# Nanobody edits against a bacterial lactoylglutathione lyase family enzyme

Target, a catechol 2,3-dioxygenase-like lactoylglutathione lyase family enzyme: MSRVQAVDHLVVSVSDFAVSRKFYSGLFDFLGFEIMDEMPEAMGWSNGNTRFWIYQADQEGKKHPYRKGDIGFHHYAWSLNSRKDVDELQAWLERSGAEIADPAGEYYDDYYAVFFLDPDGMKLEGMHYGK

Starting nanobody: QVQLVESGGGLVQAGGSLRLSCAASGITHPVIFDGWYRQAPGKERELVAGILRVYDRTYYADSVKGRFTISRDNAKNTVYLQMNSLKPEDTAVYYCAAHVFSRYGTKYWGQGTQVTVSS

The predicted pose of the binder on its target:
């Protein structure tokens, strides 16, 4: 029996808060999250089970922008309720102008997913197990 | 059991100064943002100044930049707003708030203190 119930929250630093706030506000509105709190240069969302926060990187952190392949963050995935939700996420990503890394489709046995990037190039994924 | 108590409000002539204090007690979650908000009659409550604690970074509304200074005394759990060069348009009820990191995004508010700036 696992001692861990779930990932309770994720907190990421972003290079440009205004740009990332727009991206994540749209994404989390689509995903059915609600705003928990909002302040200058920080914002958080929740769906009642997990939470996600963004913080503006400090001046030192801004000197080291995220690059694909950096040690640390590789990607994060949300498990969605259905294949239809994955397809609708792709449609939202297209309307919003977000960069789709790998389009919605079945990648492995009963593993249906779409992969996309946030404004800093940090990789995100919506996926569903099953048909 | 959480209390935020504002003090230091009052009547002042234009060009004058006031210092508001917000004493906090009973908060058991980490505070992530200290805010001073104000609400003038018929208007929505607006953020005037704040401290984002993770970087100890201060923020000011454009209308108060250069005139207002927010600061904090950790030993007293007190946040201050020094208001200089006051204008009639600064007239409002001023509220302090503590935004805490919790499962539910909890914010605590004071009861407010009136600031009235006469011309």
């Amino acid at each position: 029996m696992s001692r861990v119930q779930a990932v309770d929250h994720l907190v990421v630093s972003v290079s440009d808060f205004a740009v990332s706030r727009k991206f994540y506000s749209g994404l989390f509105d689509f995903l059915g999250f609600e705003i928990m709190d909002e302040m200058p240069e920080a914002m958080g969302w929740s769906n009642g089970n997990t939470r996600f926060w963004i913080y503006q990187a400090d001046q030192e952190g801004k000197k080291h922008p995220y690059r694909k392949g950096d040690i640390g963050f590789h990607h994060y995935a949300w498990s969605l309720n259905s294949r239809k939700d994955v397809d609708e996420l792709q449609a939202w990503l297209e309307r919003s102008g977000a960069e789709i890394a790998d389009p919605a489709g079945e990648y492995y046995d009963d593993y249906y997913a779409v992969f996309f990037l946030d404004p800093d190039g940090m990789k995100l994924e919506g996926m569903h197990y099953g048909k | 059991q959480v209390q935020l108590v504002e003090s230091g409000g009052g009547l002042v002539q234009a060009g004058g100064s006031l210092r508001l204090s917000c004493a906090a007690s009973g908060i058991t979650h980490p505070v992530i943002f200290d805010g001073w908000y104000r609400q003038a009659p018929g208007k929505e409550r607006e953020l005037v100044a704040g401290i984002l604690r993770v970087y100890d970074r201060t923020y000011y509304a454009d209308s108060v930049k250069g005139r207002f200074t927010i600061s904090r005394d950790n030993a007293k759990n007190t946040v201050y707003l020094q208001m200089n060069s006051l204008k009639p348009e600064d007239t409002a009820v001023y509220y302090c708030a503590a935004h805490v990191f919790s499962r539910y995004g909890t914010k605590y508010w004071g009861q407010g203190t009136q600031v009235t700036v006469s011309s």

The site on the target comprised strand residues, including H9, M36–M39, R51, W53 and Y55, and neighboring loops. Binder I32 and F33 in CDR1 lay against target M39, CDR2 reached target P40, E41 and Y55, and CDR3 contacted target H9, D37, R51 and W53. Numbering is sequential along each chain, without an antibody scheme, and all edits refer to the binder.

All structures were predicted, and every effect on binding was computed from them rather than measured. Each candidate was built on and compared with the baseline, the best design up to that point.

## The CDR2 and CDR3 contacts

Y55G/Y59I/S102M scored far below the baseline, and the model could not place it reliably on the target. Binder Y55 had hydrogen-bonded to the backbone of target Q56, Y59 to target E41, and the S102 backbone to target R51. Glycine and isoleucine lack the tyrosine ring and hydroxyl, a plausible cost, although the three effects could not be separated.

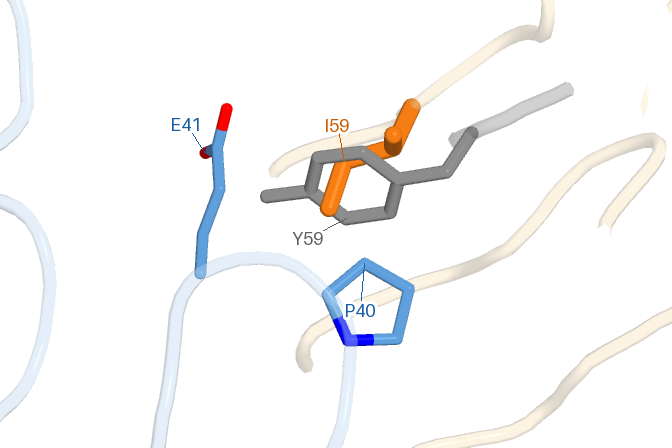
Y59I beside target P40 and E41, with the old side chain gray, the new one orange and target residues blue. These views use one predicted model apiece and draw its polar contacts as dashes; the text counts only contacts that most of the models share.

Y104A left the score essentially unchanged and was not retained. Tyrosine and alanine both only grazed target M36, suggesting that this CDR3 ring contributed little.

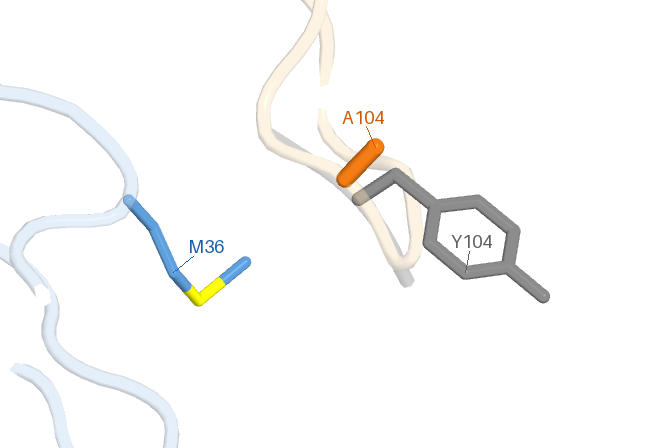
Y104A beside target M36.

V54F/Y55V/F101L was predicted to bind more weakly. Binder F54 moved from target Y55 to V11, while binder V55 met target Y55 but gave up the tyrosine's contacts with target Q56 and D58. L101 kept target R51 and W53 but lost H9, perhaps because leucine covers less surface than phenylalanine. New hydrogen bonds from binder R57 and R103 did not make up for the losses.

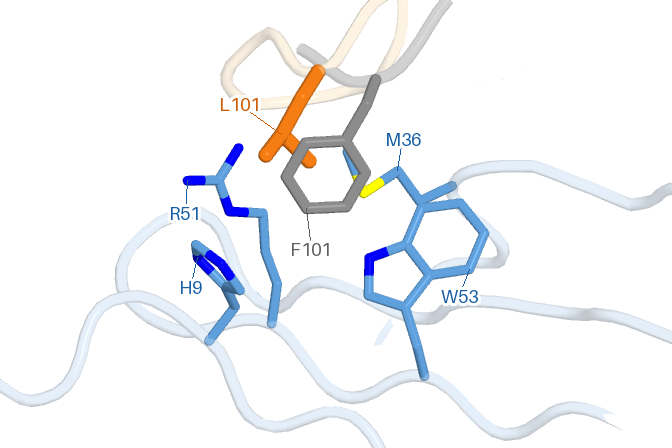
F101L with target H9, M36, R51 and W53.

## Target D37 and the loop around G48

K107R scored level with the baseline, which stayed in place. Arginine preserved the salt bridge to target D37 and added a hydrogen bond to the backbone of target E38. Either positive side chain appeared to suit this acidic patch.

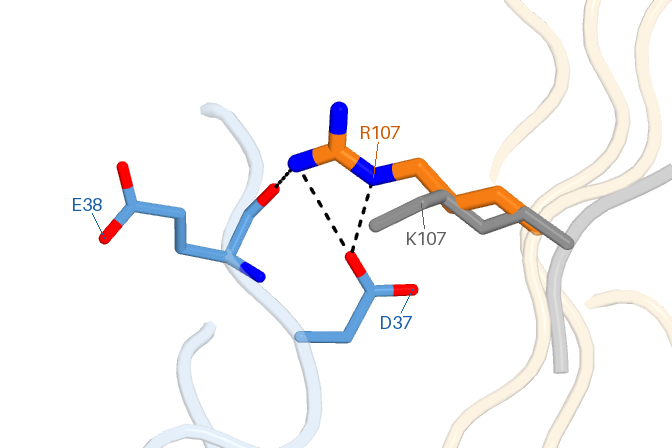
K107R with target D37 and E38.

S102W/R103V/K107H was far less likely to bind, by the model, and yielded no dependable complex. Histidine is shorter than lysine and mostly uncharged, making it a poor partner for target D37. Tryptophan also added bulk where the S102 backbone had bonded to target R51, whereas R103 had only brushed the target.

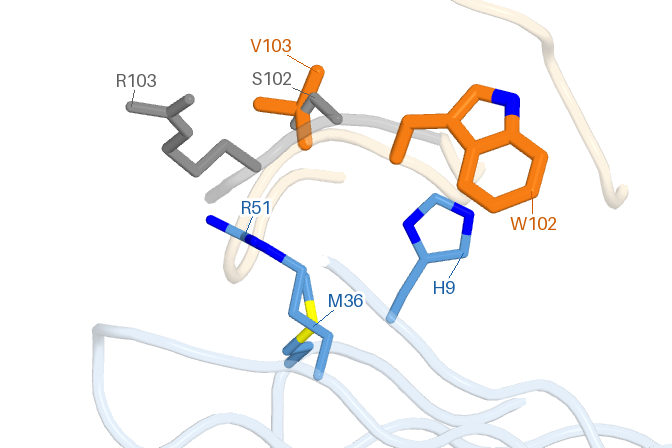
S102W and R103V with target H9, M36 and R51.

F33D/R103K/Y104K fell far below the baseline, with its placement unresolved. The two CDR3 residues had made marginal contact, but binder F33 had rested on target M39 and P40. A charged aspartate against those nonpolar side chains was the likeliest problem.

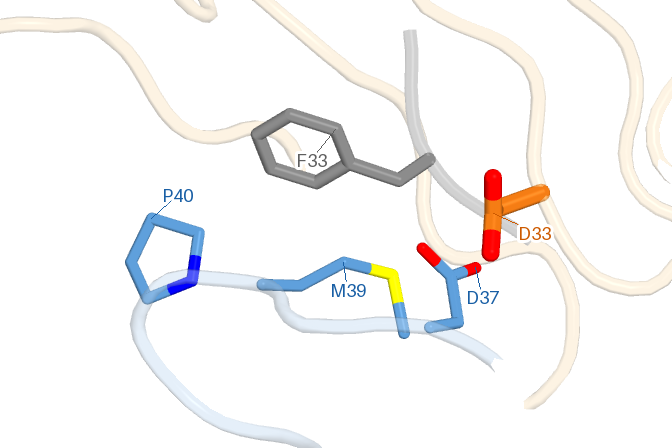
F33D with target D37, M39 and P40.

For Y59L/R103F/Y104F, the model predicted much weaker binding and settled on no clear arrangement. Leucine could not reproduce the hydrogen bond from binder Y59 to target E41, and both phenylalanines replaced residues at the fringe near target M36. These contacts did not explain so large a drop.

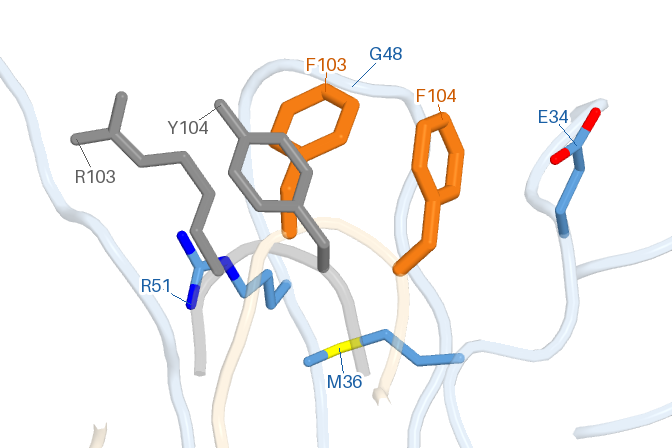
R103F and Y104F with target E34, M36, G48 and R51.

Y59W/R103W/K107R was predicted to bind more tightly and became the baseline. Where R103 had skimmed target M36 and R51, W103 hydrogen-bonded to target D8 and lay against G48, N49, T50 and R51. Tryptophan offers both a broad ring and an NH donor, which the valine, lysine and phenylalanine tried there could not combine. Binder W59 kept target P40 but lost the bond to E41, and R107 again engaged target D37 and E38. Since K107R alone had been neutral, the gain probably came from the tryptophans, with W103 the stronger suspect, though neither was tested alone.

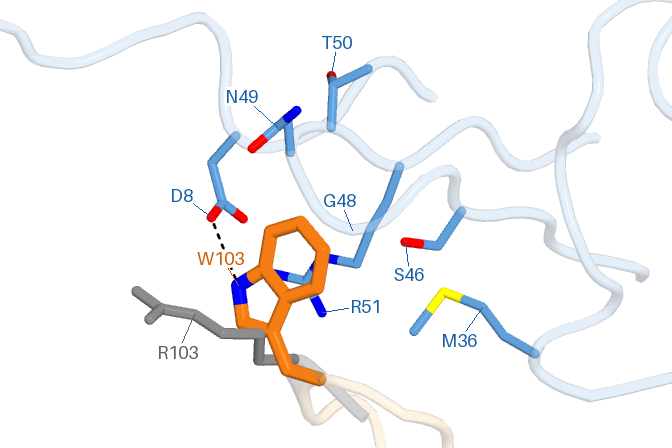
R103W with target D8, M36, S46, G48, N49, T50 and R51.

## The surface around target M39

L52V/Y55N/F101Q scored far below the new baseline and could not be positioned with confidence. Binder L52 had touched target M39, E41, A42 and Y55, while binder Y55 now hydrogen-bonded to target S13. F101 had covered target H9, R51 and W53. Shortening the leucine and exchanging two rings for amides probably removed too much packing surface.

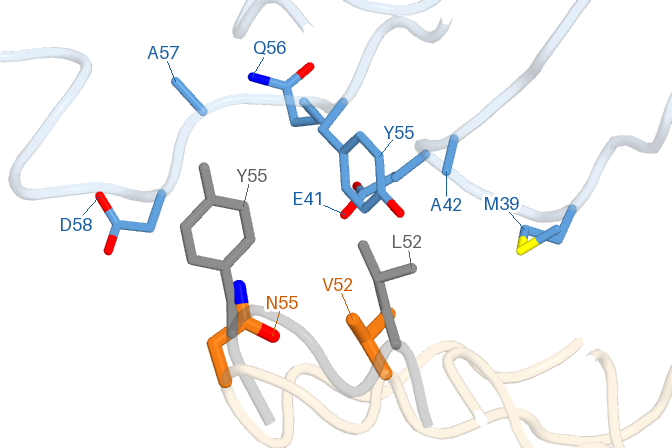
Y55N and L52V, laid onto the earlier design's pose, with target M39, E41, A42, Y55, Q56, A57 and D58.

I32V/L52F/R107I was much less likely to bind, by the model, which found no convincing binding mode. Valine shortened the side chain that met target M39, W53 and Y55, and phenylalanine may have crowded the space held by binder L52. Isoleucine could form no salt bridge with target D37.

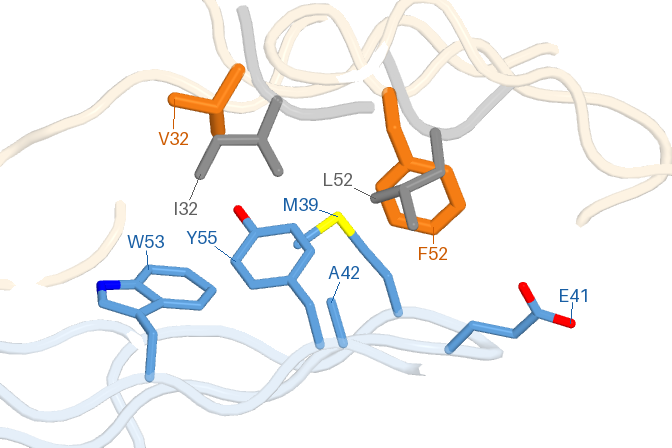
L52F and I32V with target M39, E41, A42, W53 and Y55.

Predicted binding was far weaker for F33V/G105Y/R107H, whose orientation was uncertain. The edits took the ring away from target M39 and P40, added one where glycine had just reached target M36, and removed the dependable positive charge opposite target D37. Any of these could have contributed.

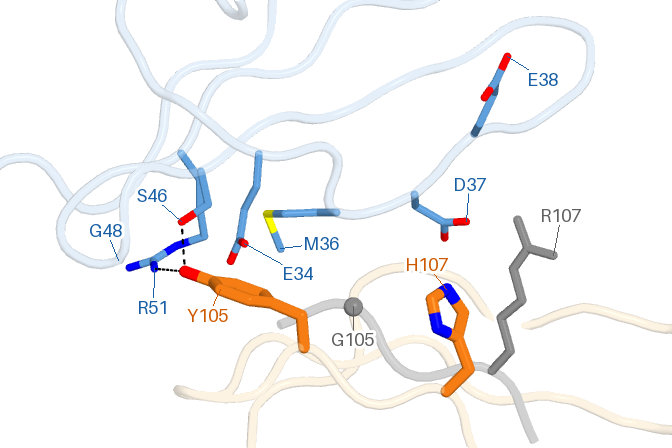
R107H and G105Y with target E34, M36, D37, E38, S46, G48 and R51.

L52I/W59L/Y104T scored below the baseline. Binder I52 kept target E41 and Y55 but lost M39 and A42, L59 touched target P40 and E41, and T104 made no consistent contact. Binder T106 gained a hydrogen bond to the backbone of target M36, while S102 lost its bond to target R51. Poorer packing at positions 52 and 59 was a possible cause, but leucine at 59 evidently did not preclude a modelled complex.

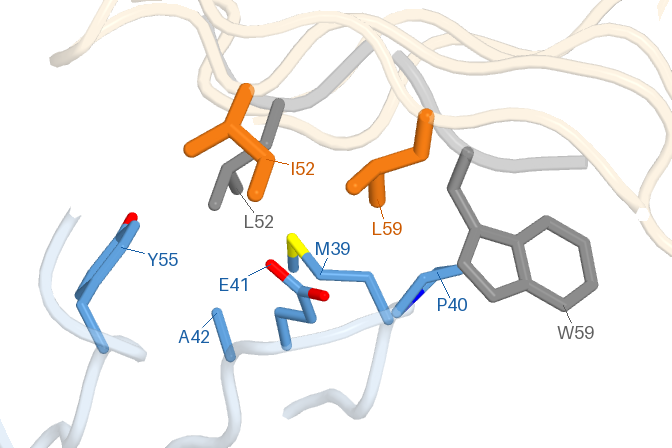
L52I and W59L with target M39, P40, E41, A42 and Y55.

## CDR3 and CDR1 along target M36–P40

G105T scored above the baseline and was carried forward. Glycine had grazed target M36, and threonine made no lasting contact itself. Instead, neighboring binder T106 hydrogen-bonded to the backbone of target M36 and leaned on D37, while the bond from binder S102 to target R51 disappeared. Threonine may have restrained the loop in a favorable shape. The same exchange of bonds had occurred in the preceding, lower-scoring candidate, so it did not guarantee a gain.

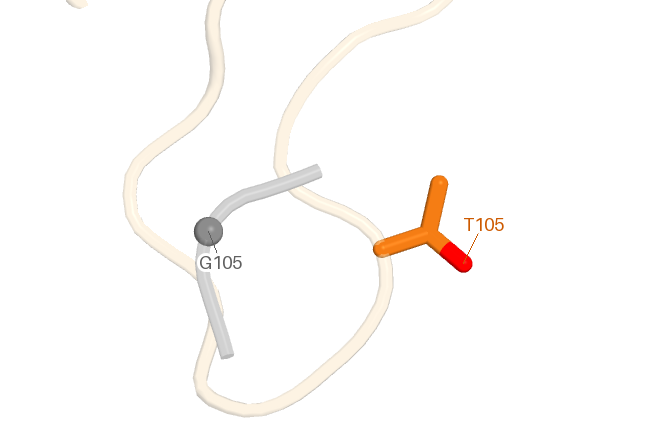
G105T, with the old binder laid onto the new pose and no target residue close enough to be drawn.

H99K alone was predicted to bind far more weakly, leaving no trustworthy complex. Binder H99 had hydrogen-bonded to target D37 and fitted against D37 and M39. Although lysine complements aspartate in charge, this position apparently depended on the shape and bonding geometry of the compact ring.

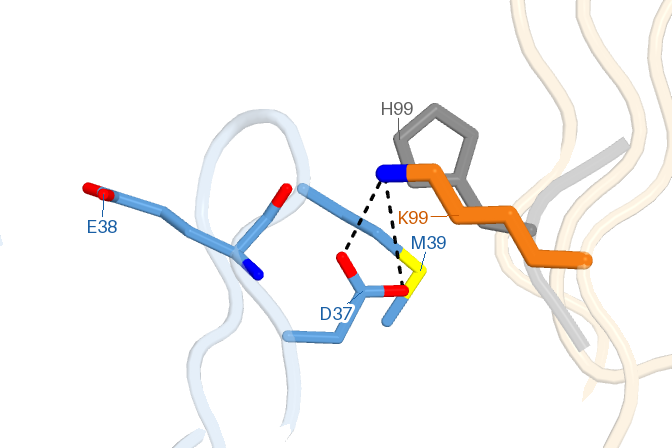
H99K with target D37, E38 and M39.

I32V/F33N/R57S scored far below the baseline and had no well-defined placement. Both CDR1 edits reduced the nonpolar surface facing target M39. Serine was uncharged and probably too short to replace the bonds from binder R57 to target E41 and the Q56 backbone.

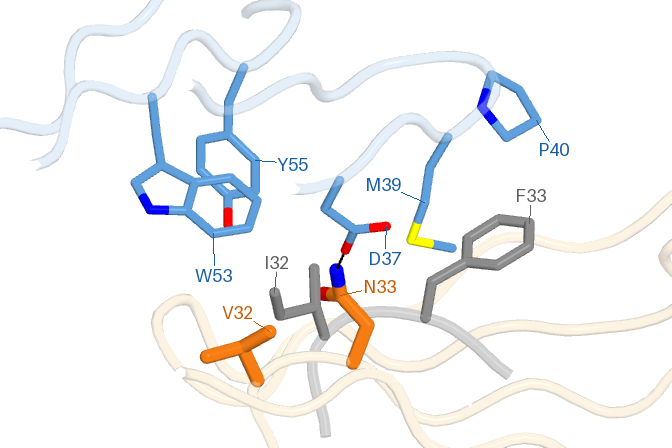
F33N and I32V with target D37, M39, P40, W53 and Y55.

## The interface as a whole

The best design carried Y59W/R103W/G105T/K107R. It scored far above the starting nanobody, and its predicted interface was moderately confident.

Final sequence: QVQLVESGGGLVQAGGSLRLSCAASGITHPVIFDGWYRQAPGKERELVAGILRVYDRTWYADSVKGRFTISRDNAKNTVYLQMNSLKPEDTAVYYCAAHVFSWYTTRYWGQGTQVTVSS

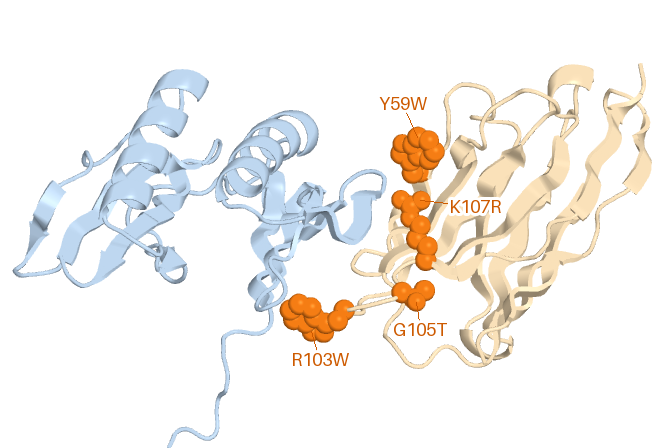
The final complex, with the target pale blue, the binder pale orange and side chains that differ from the start as orange spheres.

The predictions favored nonpolar coverage of target M39, P40, W53 and Y55 by binder I32, F33, L52 and an aromatic residue at 59, with F101 spanning target H9, R51 and W53. Target D37 was best matched by histidine at binder position 99 and lysine or arginine at 107. Binder Y55 and R57 supplied polar bonds to target S13, E41 and Q56. At the edge, the model favored tryptophan at 103, reaching target D8 and G48–R51, and threonine over glycine at 105, while 104 tolerated alanine.

The clearest edit to avoid was lysine at 99. Evidence from combined edits also argued against smaller or polar side chains at 33 and 101, replacing L52 or binder Y55, and losing the positive charge at 107.